Variants of a minibinder against 6-phosphogluconolactonase

The starting design is a helical minibinder of 72 residues that sits against 6-phosphogluconolactonase from Gammaproteobacteria, mainly through its first two helices.

Target sequence: MSLSSLAAARGLPLHQASSAAEQAQQLAERVAEALNRALSTSATASLALSGGRSPEAFLRQLDRQPVNWSRIRLTLVDERWVPDTHADSNAGLVRRCMPTALRSATWYGLYQGGAPQRQPESDAQAASAFLQAWLPLDVVVLGMGTDGHCASLFPEQPGLEARLARNAPALCEAVPGPQQAPRLTLTGAALRTARLQLLAISGEDKYQRLCDAFVGPATQWPVAAFLAPPLEIFYSPEG

Starting design: NSPGTEEENVALFARLVRQYGSSDRFNEALEVLHAGRDDPSVDDAELARRAAAHGIGGPDVMEFFRRLRAAQ

In silico complex, binder last:
Amino acid sequence: MSLSSLAAARGLPLHQASSAAEQAQQLAERVAEALNRALSTSATASLALSGGRSPEAFLRQLDRQPVNWSRIRLTLVDERWVPDTHADSNAGLVRRCMPTALRSATWYGLYQGGAPQRQPESDAQAASAFLQAWLPLDVVVLGMGTDGHCASLFPEQPGLEARLARNAPALCEAVPGPQQAPRLTLTGAALRTARLQLLAISGEDKYQRLCDAFVGPATQWPVAAFLAPPLEIFYSPEG
Amino acid sequence: NSPGTEEENVALFARLVRQYGSSDRFNEALEVLHAGRDDPSVDDAELARRAAAHGIGGPDVMEFFRRLRAAQ
């Protein structure tokens, strides 16, 4: 079954682009529209962004959008447990790509770090306490790995099912990432309760994996937990 | 490349989505059906019985399940 047929059957908008640049622009415009709509009825609006290598064009386009960033509460969907100066830092990526937004937005970067004996669980607990006042998030922007993970919600991760739930006990958890590297991740309690959820994927392998997730279990393909309204999907054949 | 036509598979999938309502209930049905793909000791009759315990059954479920098995 095609992605367009699967998405249509679940009532999910599918935005198709012919290039990575077109996808980045479509996604940035959609985020800006949703934030401005939220600001028409509320004093602030909240946005959670994903990192990695593929979103750089999107983040740069989003920074150019006509958004009153002084009214935006900005955070991350997940983070590597590293300082924001590290090459793998998602906070570092947002800082490099979105200087206009970060000049005036209220920012919460998940990683706090500190003394050599500080544990990632302390940062997760602090994030859960802090972000409670930001819920429900107005917009969440998700990517997907080739294994079907979103955020740092990985297949076969201990406690995955509880962490994917809309009623997960914490908003942010520390989890093992690839090679047991610590990650901080927002849970289903923060991500699946967002007023708008946007999933951006590119390339044939991720197209097929998302199709698999439409008919496969969330324990195997964690993205499957998100395949319901208000999710919207952005696809480009080029990554 | 699959049993049944694209149109037949899409129509079947759409009927199951409509029958089971919310995404959480449909995802529960997928968890039950997927168990048989991972456990060779569980035959089609056992999977149908497990599906029934979750209130999942009827000819569309049996056909969808048959097509999942055939795609392996």

Binder helix 1 lies along the target's N-terminal stretch, from M1 to R10. Helix 2 meets target R192 and the loop and helical residues between V215 and A224, while F64 in helix 4 also touches target V215. All structures are computed rather than measured, as is each verdict on whether a mutation strengthens, weakens or maintains binding. Each design is made from the best one so far, called the reference, and compared with it.

1. Q: Binder V17, in helix 1, rests against target R10. What does V17→R do? A: The design is predicted to bind worse, so V17 stays. No reliable bound arrangement emerges, but a long, positive side chain beside target R10 would plausibly bring repulsion and crowding.

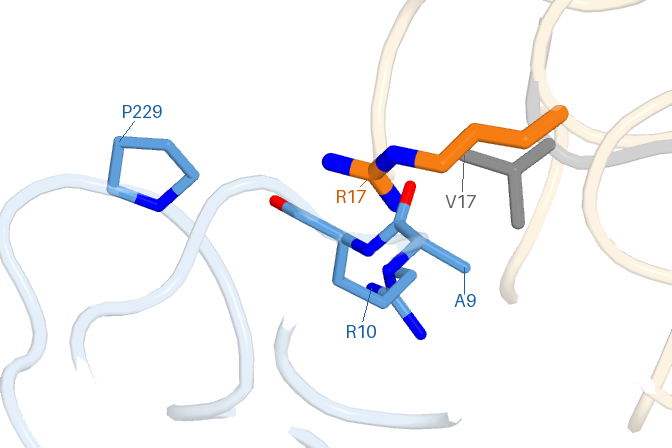
V17→R is laid onto the reference's pose near target A9, R10 and P229, with the old side chain gray, the new one orange and target residues blue. Here and below, any dashes link polar atoms that lie close in one sampled model; the text counts only contacts that most of the models share.

2. Q: In helix 2, binder L30 contacts target V215 and G216. How does L30→M fare? A: It ranks better and becomes the reference. M30 touches target V215, as binder H34 now does, while binder E31 comes near the like charge of target E161. Flexible methionine may fit this hydrophobic spot more easily than branched leucine.

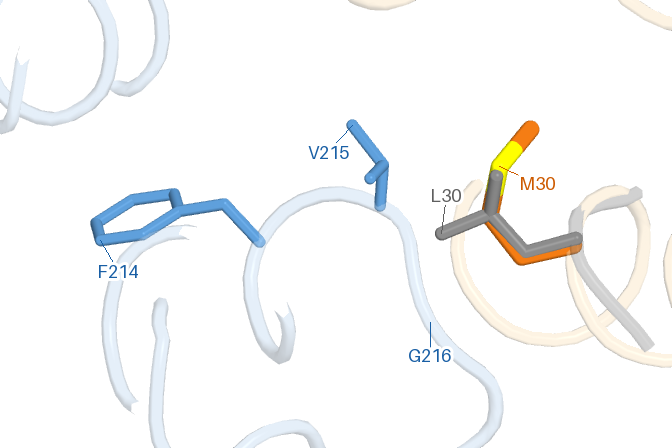
L30→M is shown with target F214, V215 and G216.

3. Q: Binder G21 lies in a loop and has no lasting contact with the target. What follows from G21→P? A: This design comes out ahead in the prediction, and P21 is carried forward. Proline makes no lasting contact either, so contacts do not explain the gain. It may stiffen the loop leading into helix 2.

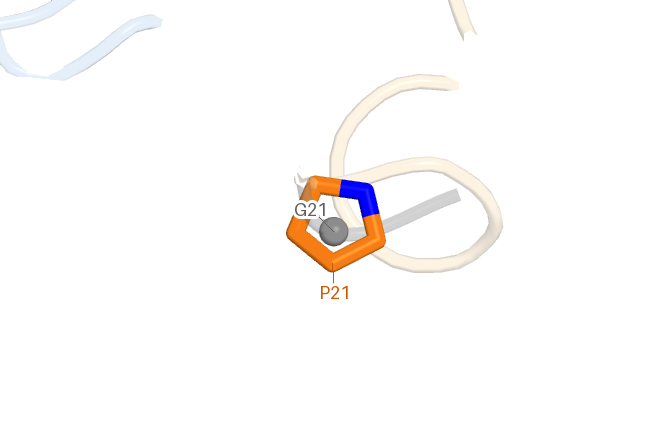
G21→P is shown with no target residue close enough to draw.

4. Q: In binder helix 2, S23 grazes target R10, R166, R192, L227 and A228. Binder E31 lies against target P217 and T219, hydrogen bonding to the T219 side chain and the backbone of A218 and T219. What is the effect of S23→I/E31→S? A: The design is a better predicted binder, and both mutations are kept. I23 settles against target L227 and A228, while S31 only brushes target P217. Added hydrophobic contact is a likely cause, though this design alone cannot separate the mutations.

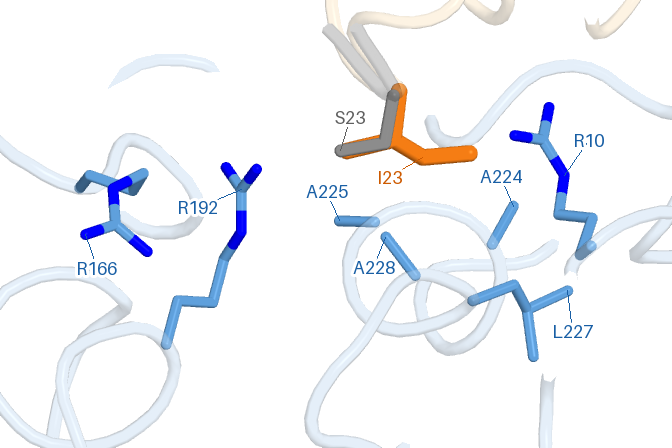
S23→I is shown with target R10, R166, R192, A224, A225, L227 and A228.

5. Q: Binder S31 has only a glancing contact with target P217. What happens with the reversal S31→E? A: It ranks about the same, so the reference keeps S31. Glutamate regains contact with target P217 and T219, including a hydrogen bond to T219, to no evident benefit. This suggests that I23 supplies the preceding gain.

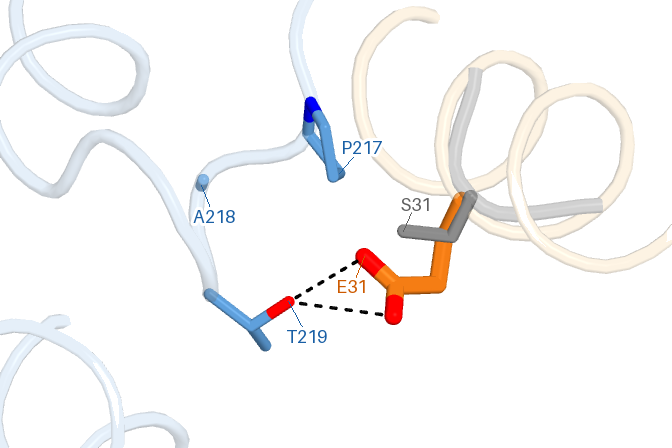
S31→E is shown with target P217, A218 and T219.

6. Q: Binder A29, in helix 2, makes no consistent target contact. How does A29→L compare? A: It is predicted to bind better and takes over as the reference. L29 also lacks consistent target contact, leaving the gain unexplained by the interface. The larger side chain might improve packing within the binder.

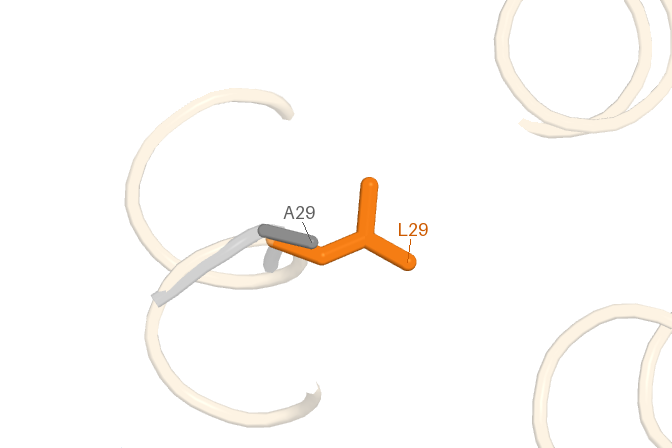
A29→L is shown with no target residue near enough to include.

7. Q: Binder N27, in helix 2, touches target A224 and hydrogen bonds to its backbone. What does N27→Y do? A: The design ranks worse, and N27 remains. Tyrosine leans on target A218 and A225 but lacks the backbone bond. The site probably suits a small polar group better than a bulky ring.

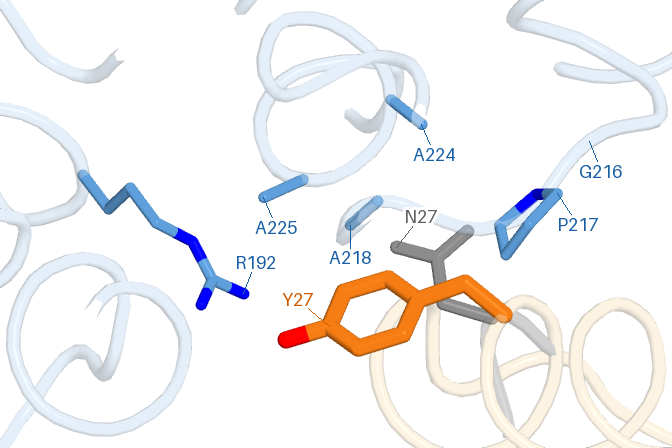
N27→Y is shown with target residues including A218, A224 and A225.

8. Q: In helix 2, binder H34 hydrogen bonds to the backbone of target V215 and lies against G216 and P217. How does H34→M fare? A: It comes out behind in the prediction and is set aside. M34 retains only the contact with target P217. The likely cost is losing a flat ring that can donate a hydrogen bond.

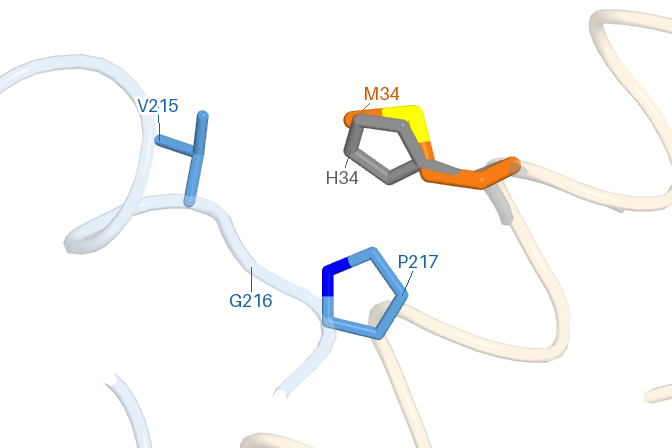
H34→M is shown with target V215, G216 and P217.

9. Q: Binder F26, in helix 2, rests on target R10. What follows from F26→Q? A: The result is a poorer predicted binder, so F26 stays. Glutamine still touches target R10, so contact alone does not explain the drop. A large aromatic ring may cover the arginine better or support the binder's own fold.

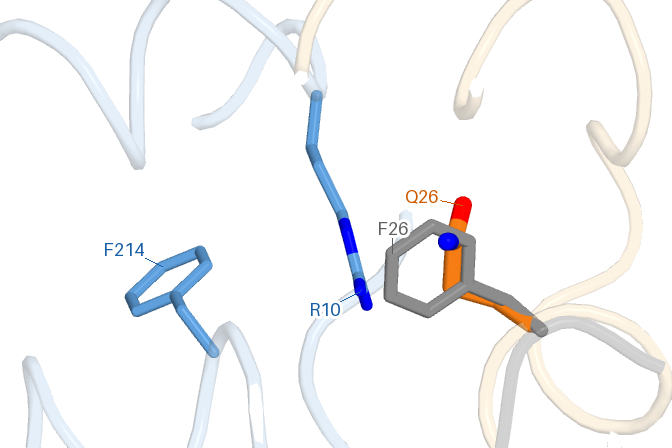
F26→Q is shown with target R10 and F214.

10. Q: Binder H34 bonds to the backbone of target V215 and contacts G216 and P217. What about H34→Y? A: Predicted binding is essentially unchanged, and H34 is retained. Tyrosine preserves those interactions and reaches target W221, while binder M30 gains contact with target P217. Set beside methionine, this suggests that a ring with a hydrogen bond donor is what counts.

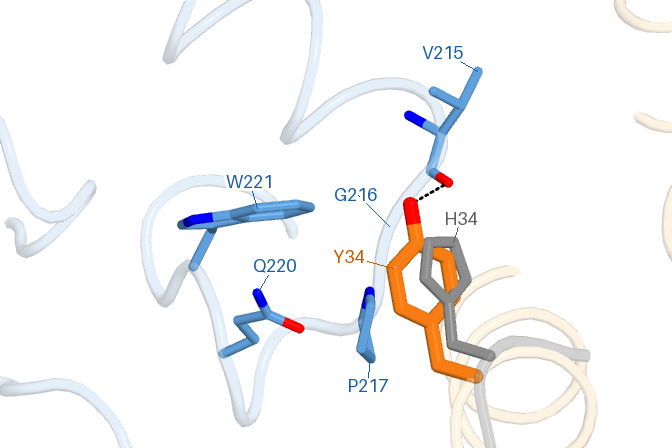
H34→Y is shown with target V215, G216, P217, Q220 and W221.

11. Q: Binder F13, in helix 1, nestles among target M1, L6, A9, R10, F214 and V215. How does F13→Y compare? A: It comes out level in the prediction, leaving F13 in place. Tyrosine keeps most of the packing and hydrogen bonds to target R10 and the backbone of F214. Those bonds may merely repay the cost of removing its hydroxyl from water.

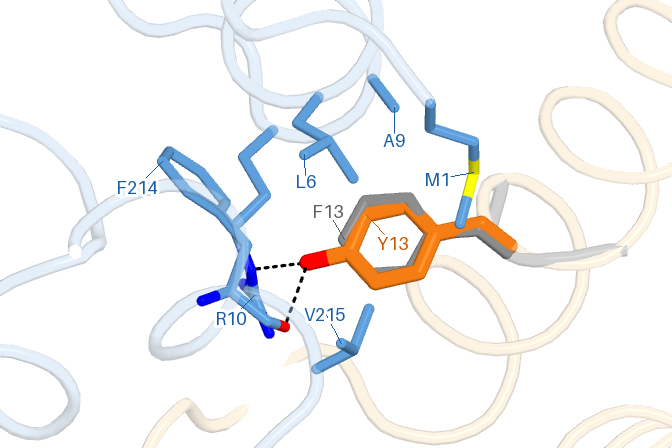
F13→Y is shown with target M1, L6, A9, R10, F214 and V215.

12. Q: Binder D24, in helix 2, forms a salt bridge with target R192. What is the effect of D24→Y? A: Binding is predicted to be worse, so D24 stays. Tyrosine finds no stable target contact, and binder N27 no longer packs against target A224. The charge pair probably helps hold this end of the helix in position.

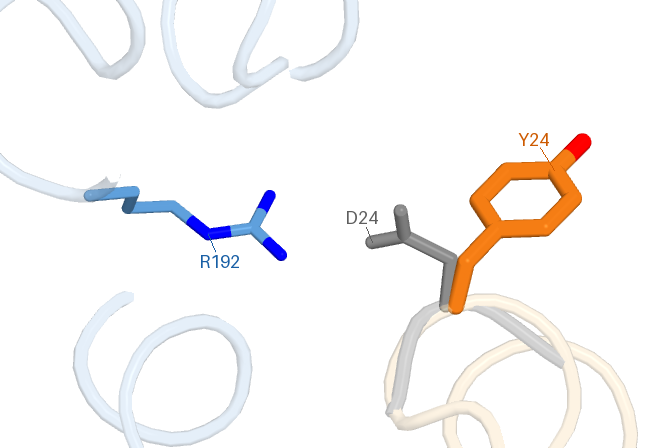
D24→Y is shown with target R192.

13. Q: Binder I23 contacts target L227 and A228, and binder F26 contacts target R10. What happens with I23→Q/F26→L? A: The pair ranks worse, and neither mutation is kept. Both positions retain their contacts, and Q23 adds hydrogen bonds to target R10 and the backbone of A224. Placing a polar group on a hydrophobic patch, losing the aromatic ring, or both could be responsible.

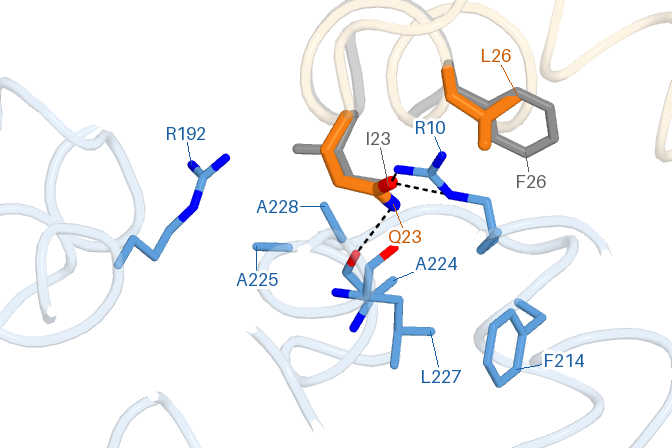
I23→Q/F26→L is shown with target residues including R10, A224, L227 and A228.

14. Q: Binder N27 sits against target A224, bonded to its backbone. How does N27→S fare? A: The two designs rank about equally, and the reference stands. Serine bonds to the backbone of target A218 instead, while binder I23, M30 and H34 gain contacts with target A225, P217 and W221, respectively. Unlike tyrosine, this small polar residue seems able to replace the lost bond.

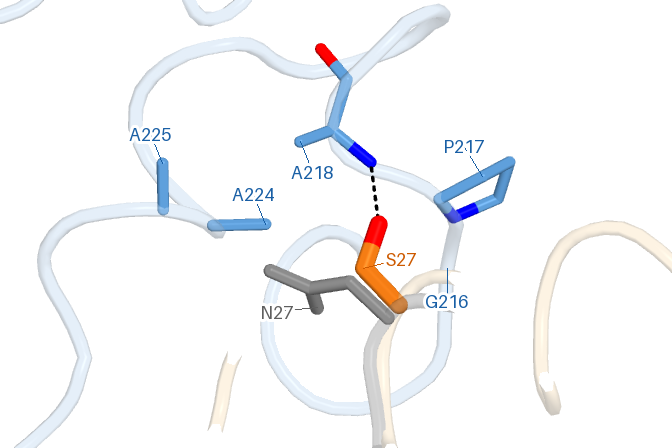
N27→S is shown with target G216, P217, A218, A224 and A225.

15. Q: Binder F13 is surrounded by target M1, L6, A9, R10, F214 and V215. What does F13→W do? A: It makes a far poorer predicted binder and is dropped. Tryptophan keeps those neighbours and bonds to the backbone of target F214, but binder N9 loses contact with target M1, and binder V10 with target S5. Since tyrosine is tolerated, the wider double ring probably pushes helix 1 out of place.

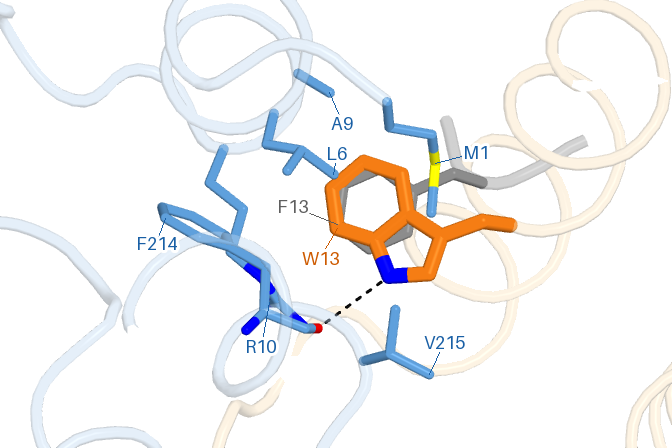
F13→W is shown with target M1, L6, A9, R10, F214 and V215.

16. Q: Binder F26 lies on target R10, and binder S31 skims target P217. What follows from F26→G/S31→E? A: The design comes out far behind in the prediction, and the reference holds. It has no dependable placement on the target. Because S31→E alone makes little difference in an earlier reference, glycine is the likelier cause: it removes the ring and may destabilize helix 2.

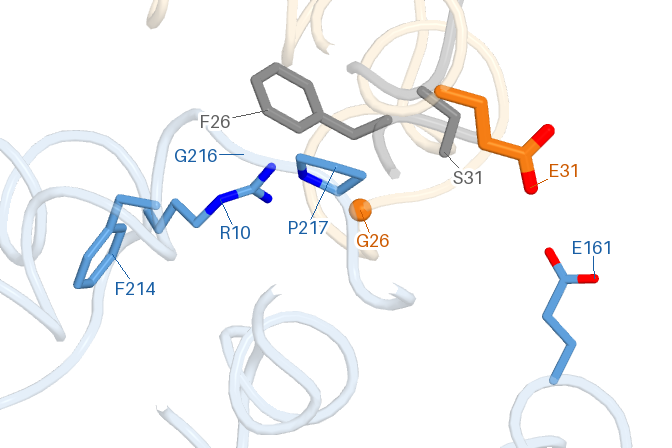
F26→G/S31→E is laid onto the reference's pose near target R10, E161, F214, G216 and P217.

The best overall is design 6, which carries G21→P/S23→I/A29→L/L30→M/E31→S and is predicted to bind far better than the starting design.

Final sequence: NSPGTEEENVALFARLVRQYPSIDRFNELMSVLHAGRDDPSVDDAELARRAAAHGIGGPDVMEFFRRLRAAQ

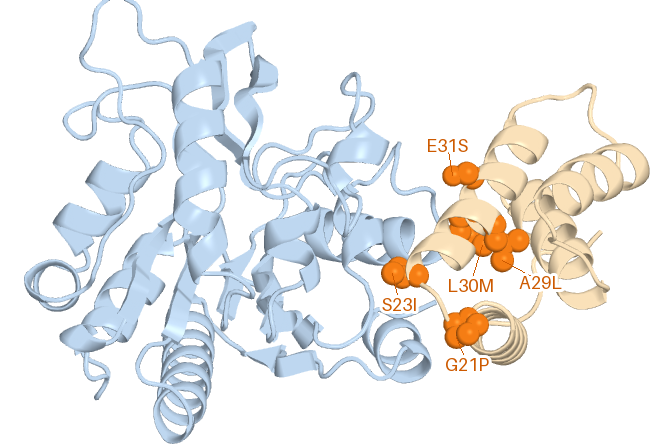
The whole final complex is shown with the target pale blue, the binder pale orange and the side chains that differ from the start as orange spheres.

For this target, the predictions favor a single aromatic ring, F or Y, at binder position 13, between the target's N-terminal helix and its F214 and V215. Binder E6, N9, V10, V17 and F64 supply surrounding contacts. Along binder helix 2, they favor hydrophobic I23 against target L227 and A228, acidic D24 opposite target R192, aromatic F26 on target R10, and flexible M30 on target V215. The target's backbone is best met by a small polar residue, N or S, at binder position 27 and a hydrogen bonding ring, H or Y, at 34. Binder position 31 accepts S or E, while P21 and L29 appear to help indirectly.

The predictions argue against arginine at binder position 17 beside target R10, oversized rings at 13 or 27, and giving up the salt bridge at 24, the ring at 26 or the hydrogen bonding ring at 34. Extra hydrogen bonds alone do not ensure better predicted binding.